# Reading a Binder Interface on a C39 Peptidase Domain

The target is a Peptidase C39 domain-containing protein from an archaeon; the binder is a minibinder of 89 residues. Every structure and every effect on binding described here is computed, a plausible guess by a prediction model rather than a laboratory measurement.

Target sequence: MTKFWNDQKYSECQLVTLWNAAMYYGIDVPTQYGAEYKMECVRAKAIHGAAIASGHLINKLGLKAINGRLNWEWIKTNCPIEFPIFCYRGYHSVLMVDVNTVKKRVLLTNYTKGKLCWVSIDNLIKMHNKRVRPIKWVISDC

Starting binder sequence: SIFEKLLALASKIEDPEIREALKEQIRQINDLAKDAEPPDPDDNESKEEIARNVFLQFFMSPGSAMMEDLKNDPNLRSVYQQIMDLLQQ

Predicted structure:
């Protein structure tokens, strides 16, 4: 079984990505699809109309969001990076957790069901939902 | 192929705006699926299996308003169910 979650139910991708960012740093997360997981998805939908990460959950995990950049030189050293892939009238959120500098690829969570996968950064950037900024997730100082 | 079958299902939609938007989404996801490589070189998951799993993740996203529209419209729900049946076997 992988370190990260590569599975979700409808409309859960941003919360899955946030919990994957927590796991990147070795932070404890709930059991996927368990009571706490489900409660957080319901809470986020009630607040935002979708399962979008709330400030409450981000702070609880001890994480902080920094605006990400889409140039390769920055990406190479700034994982983990949440990336919003364009979908019709929205986006699919994934997490870049590693890079291959020789082949210019990034390792993505929750892009294909059940496994991590490598994709070309040049192709991925073409699919950016430009209304949503990528996010570098870092450990919060407080 | 999964891609050809998905396009055929989308073609059943009468509303031209919805039909063409879904086809374009299917084409975009297919291009992304072709680029995906497994994490280990020893992984022997077929390209067809990878593609199925990429389509599944994208159609389950909060940004897939198209799939929600299909699911919630009684005239389109059959196409929605056929897409999900195809992807889940």

In the modelled starting complex, three parts of the binder do most of the work. Helix 2 runs from Ala21, near target Tyr88, past Gln28 and Leu32, near target Met127, to Asp35, which hydrogen-bonds with target Ser120 and Asn123. The loop that follows carries three acids: Glu37 beside target Arg105, and Asp43 and Glu45, both in salt bridges with target Lys115. Helix 3 then crosses the target from Asn53, at target Thr112 and Lys113, through Phe58, on target Ile85, Cys87, His92 and Tyr111, to Asp69, paired with target Arg89.

Each mutant below is built on the working design, the best found so far. Try to predict each answer before reading it.

## The acidic loop

What happens when two of the loop's acids change together, glutamate 37 to asparagine and glutamate 45 to arginine?

Result: The mutant is predicted to destabilize the complex severely, and the working design stays as it is. Glu37 lies against target Arg105 and pairs backbone to backbone with target Trp118, while Glu45 forms a salt bridge with target Lys115. The model finds no dependable placement for the mutant, so its new contacts cannot be read. Arginine 45 would set positive charge near a lysine, a likely problem, but the two substitutions are not separated.

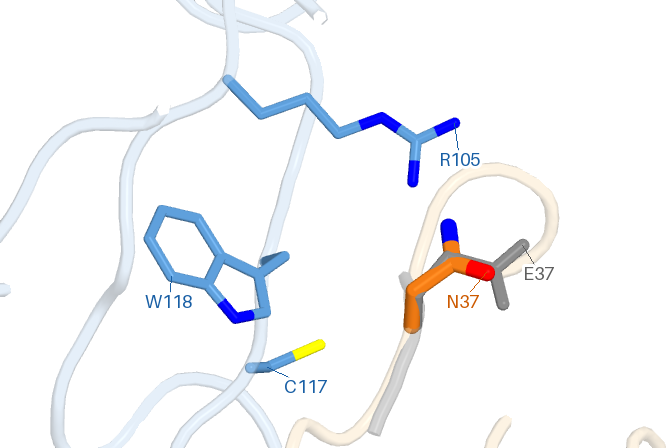
Close-up of glutamate 37 to asparagine, with the old side chain in gray, the new one in orange, and target Arg105, Cys117 and Trp118 in blue. Dashes in these pictures mark polar contacts in a single prediction; only those that persist from model to model count as bonds in the text.

Just before Glu37 sits a small residue. Does alanine 36 to isoleucine make better use of the space?

Result: No; this mutant underperforms in silico, and alanine stays. Isoleucine touches the same target residues as alanine did, Tyr111 and Cys117. Around it, Glu37 gains a salt bridge with target Lys103, but Leu32 loses its backbone hydrogen bond to target Tyr111, Asp35 leaves target Asn123, and Gln57 leaves target Lys113. The larger side chain probably disturbs its neighbors without gaining a new partner.

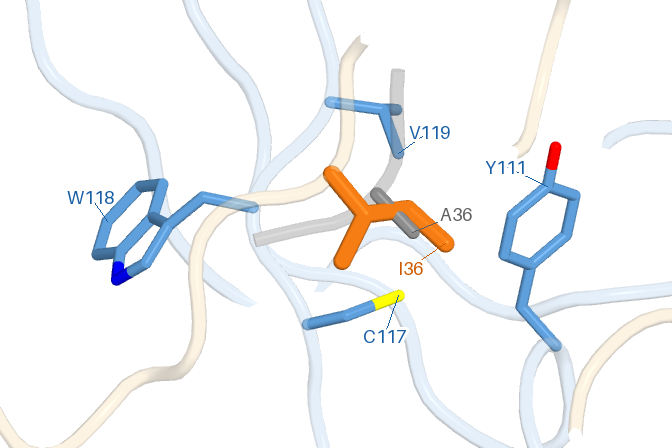
Close-up of alanine 36 to isoleucine, with target Tyr111, Cys117, Trp118 and Val119.

## Helix 2 and the loop beyond it

How does helix 2 respond to alanine 21 to serine combined with glutamine 28 to histidine?

Result: By the model, this mutant is far less likely to bind, and neither substitution is kept. Ala21 rests against target Tyr88 and Gln28 against target Met127. The mutant has no trustworthy pose to compare. Serine is more polar than alanine beside an aromatic ring, but the known contacts do not explain so large a loss.

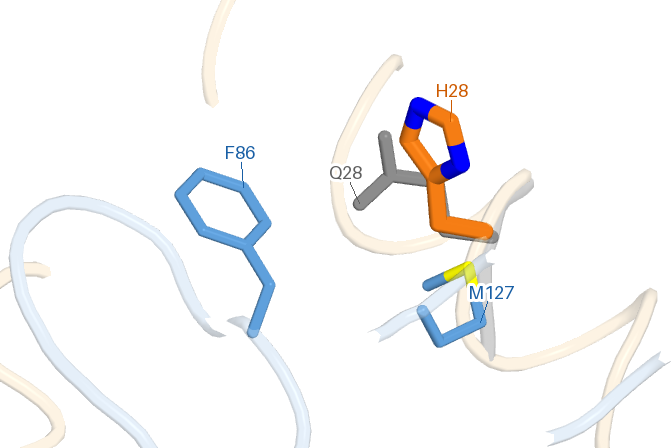
Close-up of glutamine 28 to histidine, the mutant laid onto the earlier design's pose, with target Phe86 and Met127.

Next, aspartate 43 to histidine in the loop is joined by alanine 65 to valine in helix 3. Is the pair an improvement?

Result: The pair is predicted to destabilize the complex, so the working design is unchanged. Histidine 43 still touches target Lys115 but no longer forms Asp43's salt bridge. Valine 65 makes firmer contact with target Tyr88 than alanine, which only grazed Tyr88 and Arg89. Losing a negative charge opposite a lysine is the likelier cost, though the pair leaves this open.

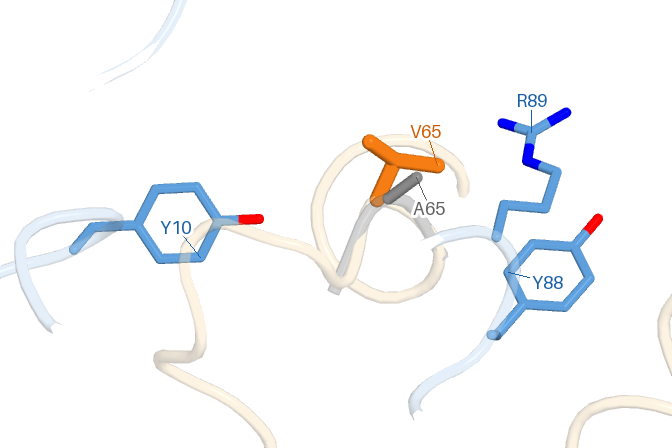
Close-up of alanine 65 to valine, with target Tyr10, Tyr88 and Arg89.

Now glutamine 25 to leucine, in helix 2, is combined with proline 39 to glycine, in the loop. What does the model make of them?

Result: This mutant outperforms the working design in silico, and both substitutions are carried forward. The side chain of Gln25 had hydrogen-bonded to the backbone of target Tyr88; leucine packs against Tyr88 instead. Pro39 had only touched target Leu116, whereas glycine pairs backbone to backbone with Leu116 and adds a backbone hydrogen bond to target Trp118. Pro62 also shifts, from target Ser11 and Cys13 to Cys87 and His92. Glycine's flexibility may help the loop pair with the target, but neither substitution can claim the gain alone.

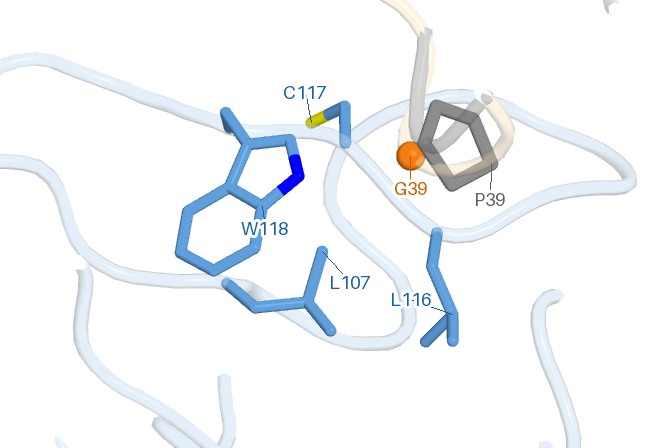
Close-up of proline 39 to glycine, with target Leu107, Leu116, Cys117 and Trp118.

## Where helices 2 and 3 meet the target

Leucine 32 to isoleucine is a modest change in helix 2; serine 61 to isoleucine is a bolder one in helix 3. What do they do together?

Result: The complex is predicted to be strongly destabilized, and both are dropped. Isoleucine 32 keeps target Tyr111 and Met127 and adds Val119 and Leu124, but the backbone hydrogen bond to Tyr111 disappears. Ser61 had touched target Cys13 and His92 and hydrogen-bonded to His92; isoleucine 61 touches only target Gln8. Its side chain cannot form hydrogen bonds, which may be part of the loss, though the effects of the two remain entangled.

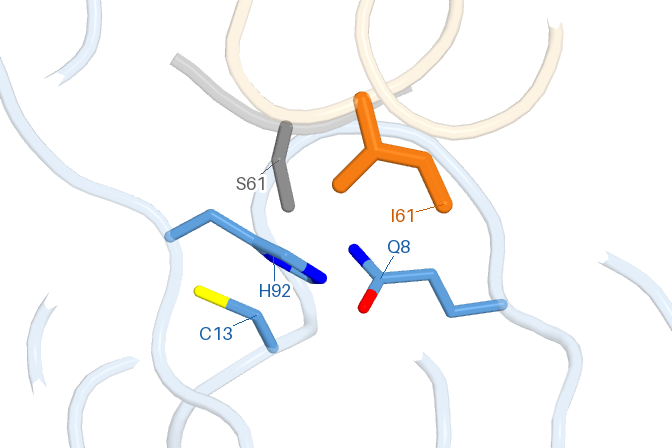
Close-up of serine 61 to isoleucine, with target Gln8, Cys13 and His92.

Can residues at the margin of the interface matter? The test is alanine 33 to leucine in helix 2 with phenylalanine 59 to isoleucine in helix 3.

Result: The mutant is much less likely to bind, by the model, and the working design stands. Residue 33 touches target Tyr111 only lightly before and after, and residue 59 loses a faint contact with target Tyr10. Elsewhere, Leu32 gives up its backbone hydrogen bond to Tyr111, and Asp35 its bond to the backbone of target Ser120. These shifts accompany the drop, but the contacts do not show what starts it.

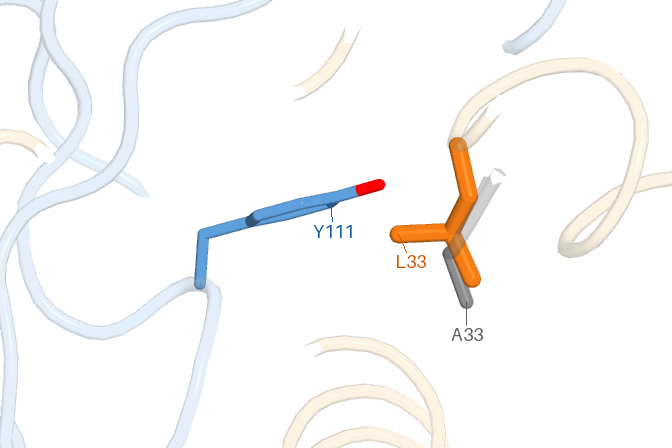
Close-up of alanine 33 to leucine, with target Tyr111.

Position 39 is now glycine. What follows from glycine 39 to glutamate, together with serine 61 to proline?

Result: This mutant underperforms the working design, and neither substitution is retained. Glutamate 39 gains contact with target Leu107 and Leu116 and keeps the backbone pairing with Leu116, but loses the backbone hydrogen bond to target Trp118. Proline 61 gives up target Cys13 and His92 for Gln8, and nearby Met60 loses its backbone pairing with target Ser11. Proline often disturbs a helix, so it is a reasonable suspect, not a proven one.

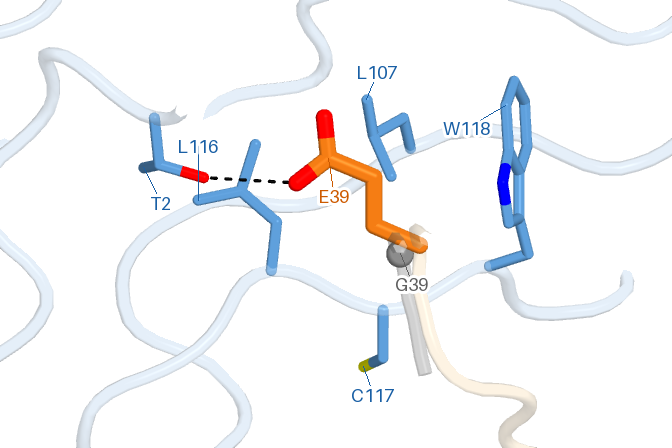
Close-up of glycine 39 to glutamate, with target Thr2, Leu107, Leu116, Cys117 and Trp118.

One position along helix 3, a proline is already present. What does proline 62 to leucine do by itself?

Result: It is predicted to stabilize the complex, and leucine 62 joins the working design. Pro62 had touched target Cys87, Tyr91 and His92; leucine keeps Cys87 and reaches Tyr88. Leu22 now meets Tyr88 as well, and Tyr80 in helix 4 meets target Tyr10, while Gly39 loses its backbone hydrogen bond to Trp118. Leucine is generally more at home in a helix than proline, which may explain the gain.

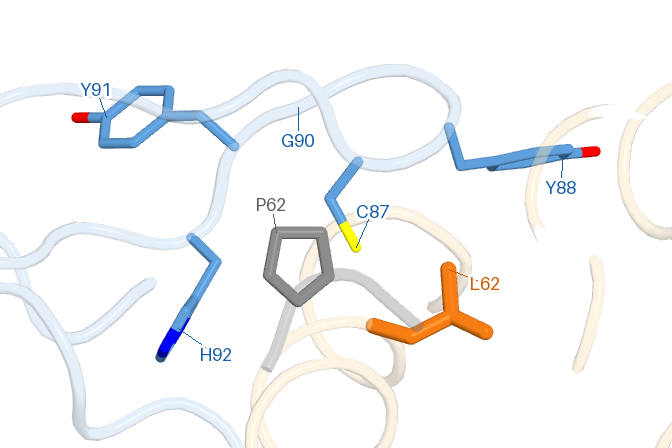
Close-up of proline 62 to leucine, with target Cys87, Tyr88, Gly90, Tyr91 and His92.

## The loop edge and the start of helix 3

How much depends on the charge at position 37? Glutamate 37 to glutamine removes it and changes little else.

Result: The predicted binding is essentially unchanged, so glutamate stays. The salt bridge with target Arg105 is gone, but the backbone pairing with target Trp118 remains. This suggests that the charge itself contributes little here.

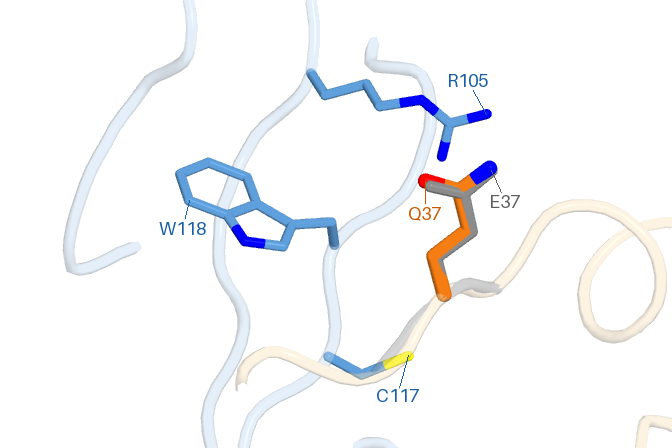
Close-up of glutamate 37 to glutamine, with target Arg105, Cys117 and Trp118.

Position 39 returns with a shorter acid, glycine 39 to aspartate, alongside glutamine 57 to methionine in helix 3. Where does this pair lead?

Result: The mutant outperforms the working design in silico, and both substitutions are adopted. Aspartate 39 keeps the backbone pairing with target Leu116, touches Leu107 and Leu116, and hydrogen-bonds to Trp118. Methionine 57 gives up glutamine's hydrogen bond to target Asn110, yet still touches Tyr111, Thr112 and Lys113 and adds contact with Asp7 and Asn110. Both positions gain contacts, which may be why the pair does well; their shares are unknown.

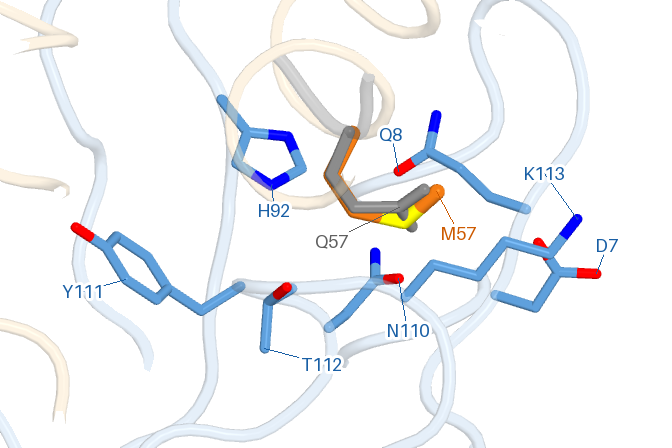
Close-up of glutamine 57 to methionine, with target Asp7, Gln8, His92, Asn110, Tyr111, Thr112 and Lys113.

Would an acid serve better at position 57? Methionine 57 to glutamate is tried with valine 54 to isoleucine, one turn earlier in helix 3.

Result: This mutant is less likely to bind, by the model, and both are set aside. Glutamate 57 keeps most of methionine's contacts and gains a backbone hydrogen bond to target Gln8, but its negative charge lies close to target Asp7. Isoleucine 54 still touches target Tyr111 and Thr112 but loses valine's backbone hydrogen bond to Thr112. Repulsion between like charges is a plausible cause, not an isolated one.

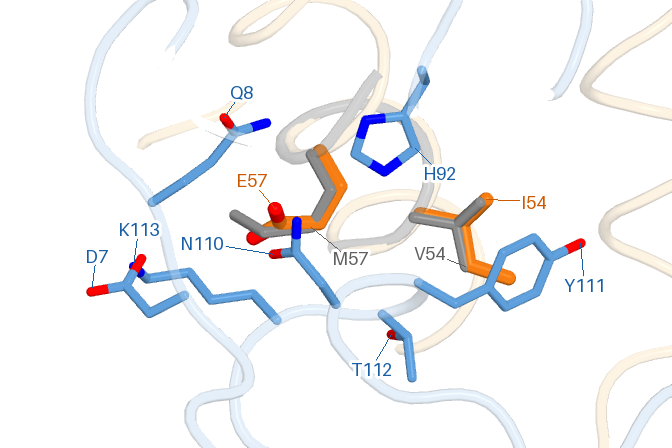
Close-up of methionine 57 to glutamate and valine 54 to isoleucine, with target Asp7, Gln8, His92, Asn110, Tyr111, Thr112 and Lys113.

## The middle of the interface

Serine 61 to alanine and methionine 66 to isoleucine both make small changes in helix 3. Are they small in effect?

Result: Far from it; the mutant is predicted to destabilize the complex badly, and neither is kept. Ser61 had hydrogen-bonded to target Gln8 and His92. Alanine retains only a backbone hydrogen bond to His92 and touches Tyr111. Isoleucine 66 still meets target Tyr88, as methionine did. The whole binder shifts, and Leu25 loses target Phe86 and Cys87. The missing serine hydroxyl may matter, but methionine 66 cannot be ruled out.

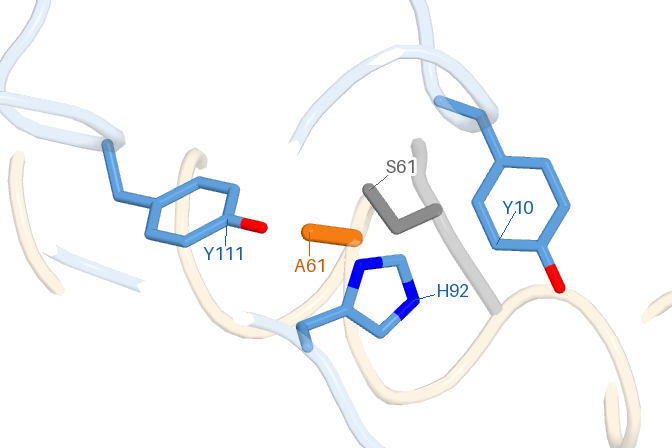
Close-up of serine 61 to alanine, the old binder laid onto the new pose, with target Tyr10, His92 and Tyr111.

What if the loop acid is lengthened, aspartate 43 to glutamate, while helix 3 exchanges an aromatic residue, phenylalanine 58 to serine?

Result: The mutant falls far behind the working design in silico, which is left unaltered. Phe58 had covered target Ile85, His92 and Tyr111; serine only grazes Cys87 and His92. Glutamate 43 keeps its charge yet holds no lasting contact with target Lys115. Serine is too small and polar to replace a phenylalanine, probably a serious loss, though the longer acid may add to it.

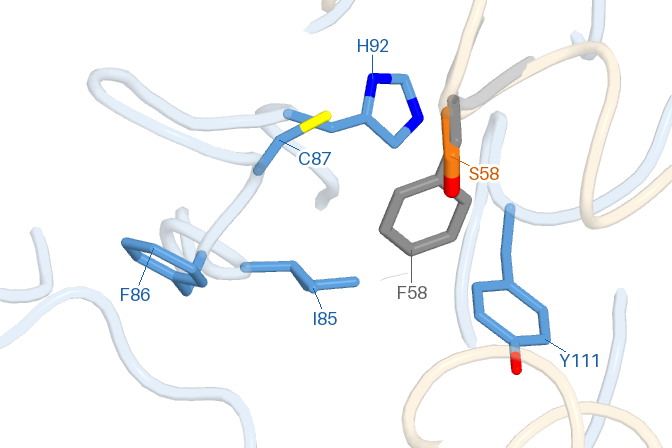
Close-up of phenylalanine 58 to serine, with target Ile85, Phe86, Cys87, His92 and Tyr111.

Positions 32 and 61 change together again, this time leucine 32 to glutamine and serine 61 to phenylalanine. How does the complex fare?

Result: It is much less likely to form, by the model, and the working design is kept. Leu32 touches target Tyr111, Asn123, Leu124 and Met127, and Ser61 hydrogen-bonds to Gln8 and His92. No reliable pose emerges for the mutant. Glutamine's polar side chain seems a poor match for Leu124 and Met127, but the blame may be shared with phenylalanine 61.

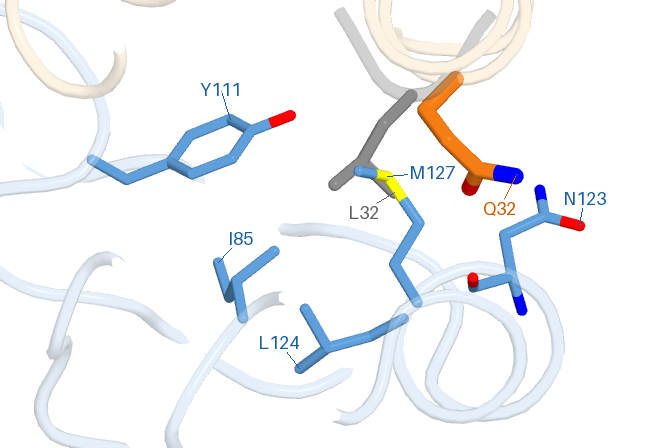
Close-up of leucine 32 to glutamine, the mutant laid onto the earlier design's pose, with target Ile85, Tyr111, Asn123, Leu124 and Met127.

At the end of helix 2, aspartate 35 to serine is paired with alanine 65 to proline in helix 3. Does the complex tolerate them?

Result: It does not, according to the model; the predicted loss is large and both are rejected. Asp35 hydrogen-bonds to the backbone of target Ser120 and to Asn123, while Ala65 only skims the target around Tyr88. The mutant's placement is too uncertain to interpret. A proline within a helix is a likely disruption, but losing the aspartate could also contribute.

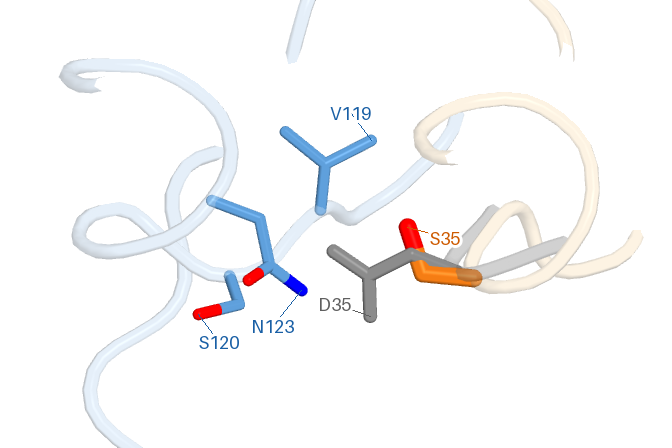
Close-up of aspartate 35 to serine, the mutant laid onto the earlier design's pose, with target Val119, Ser120 and Asn123.

## Helix 2 again, and the outer contacts

Leucine 32 to methionine and aspartate 69 to glutamate each preserve the character of the side chain. What changes?

Result: Almost nothing in the predicted binding, so the working design remains. Methionine 32 keeps the backbone hydrogen bond to target Tyr111 and the contact with Met127, exchanging Asn123 and Leu124 for Ile85. Glutamate 69 keeps its hydrogen bond to target Tyr88 and adds a salt bridge with Arg89. Similar chemistry probably gives a similar result.

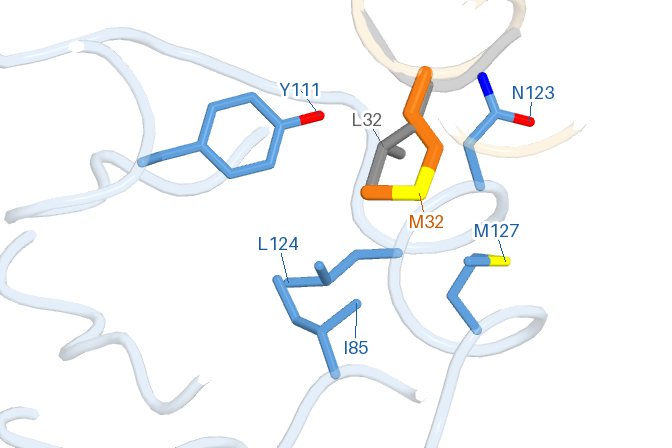
Close-up of leucine 32 to methionine, with target Ile85, Tyr111, Asn123, Leu124 and Met127.

Can methionine serve at two more positions, glutamate 37 to methionine in the loop and isoleucine 50 to methionine at the start of helix 3?

Result: The pair is predicted to destabilize the complex greatly, and neither is accepted. Glu37 has its salt bridge with target Arg105 and backbone pairing with Trp118; Ile50 has a backbone hydrogen bond to Thr112. The model gives no settled pose for the mutant. Since neutral glutamine is tolerated at 37, lost charge alone is a weak explanation; lost polarity may matter more, and methionine 50 may also contribute.

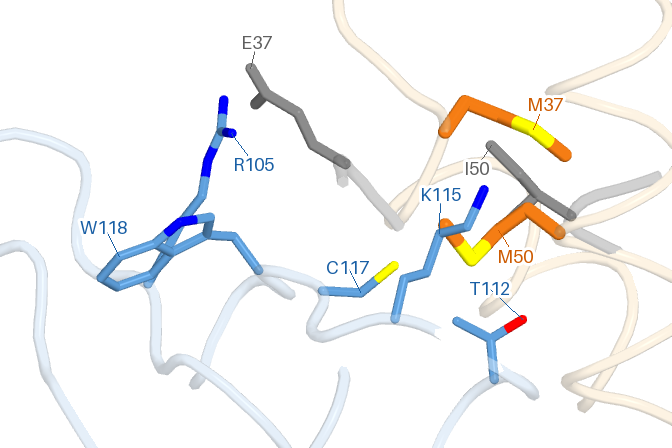
Close-up of glutamate 37 to methionine and isoleucine 50 to methionine, the mutant laid onto the earlier design's pose, with target Arg105, Thr112, Lys115, Cys117 and Trp118.

## The complete interface

The best design is the one that carries leucine 25, aspartate 39, methionine 57 and leucine 62. The model ranks it far above the start, with a confident interface, though whether it binds in reality is unknown.

Final binder sequence: SIFEKLLALASKIEDPEIREALKELIRQINDLAKDAEPDDPDDNESKEEIARNVFLMFFMSLGSAMMEDLKNDPNLRSVYQQIMDLLQQ

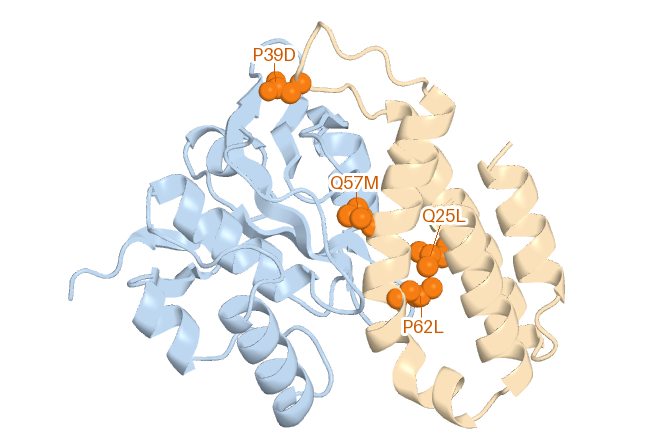
The whole final complex, with the target in pale blue, the binder in pale orange, and the side chains that differ from the start as orange spheres.

## What this target wants from a binder

The predictions favor a nonpolar face on helices 2 and 3. Leucine at 25 and 62 suits the patch around target Phe86, Cys87 and Tyr88; only the gain at 62 is isolated. Position 32 accepts leucine or methionine near target Tyr111 and Met127, while isoleucine and glutamine fail there, each alongside a change at 61. Phenylalanine 58 appears valuable against target Ile85, His92 and Tyr111. Methionine 57 fits the stretch from Asn110 to Lys113, where an acid risks meeting Asp7.

They also favor precise polar contacts. Serine 61 reaches target Gln8 and His92, and isoleucine, proline, alanine and phenylalanine all do worse there, though never tested alone. Aspartate 35 is best kept for target Ser120 and Asn123. In the loop, aspartate 39 supports the pairing with Leu116 and Trp118, and aspartate 43 suits Lys115 better than histidine or glutamate appears to. Position 37 tolerates glutamate or glutamine.

The changes to avoid are extra bulk at alanine 36, which is a clear result on its own, and, more tentatively, new prolines in helix 3 and positive charge near target Lys115. Positions 21, 28, 33 and 59 also call for caution: changes there coincide with large predicted losses that the contacts do not explain.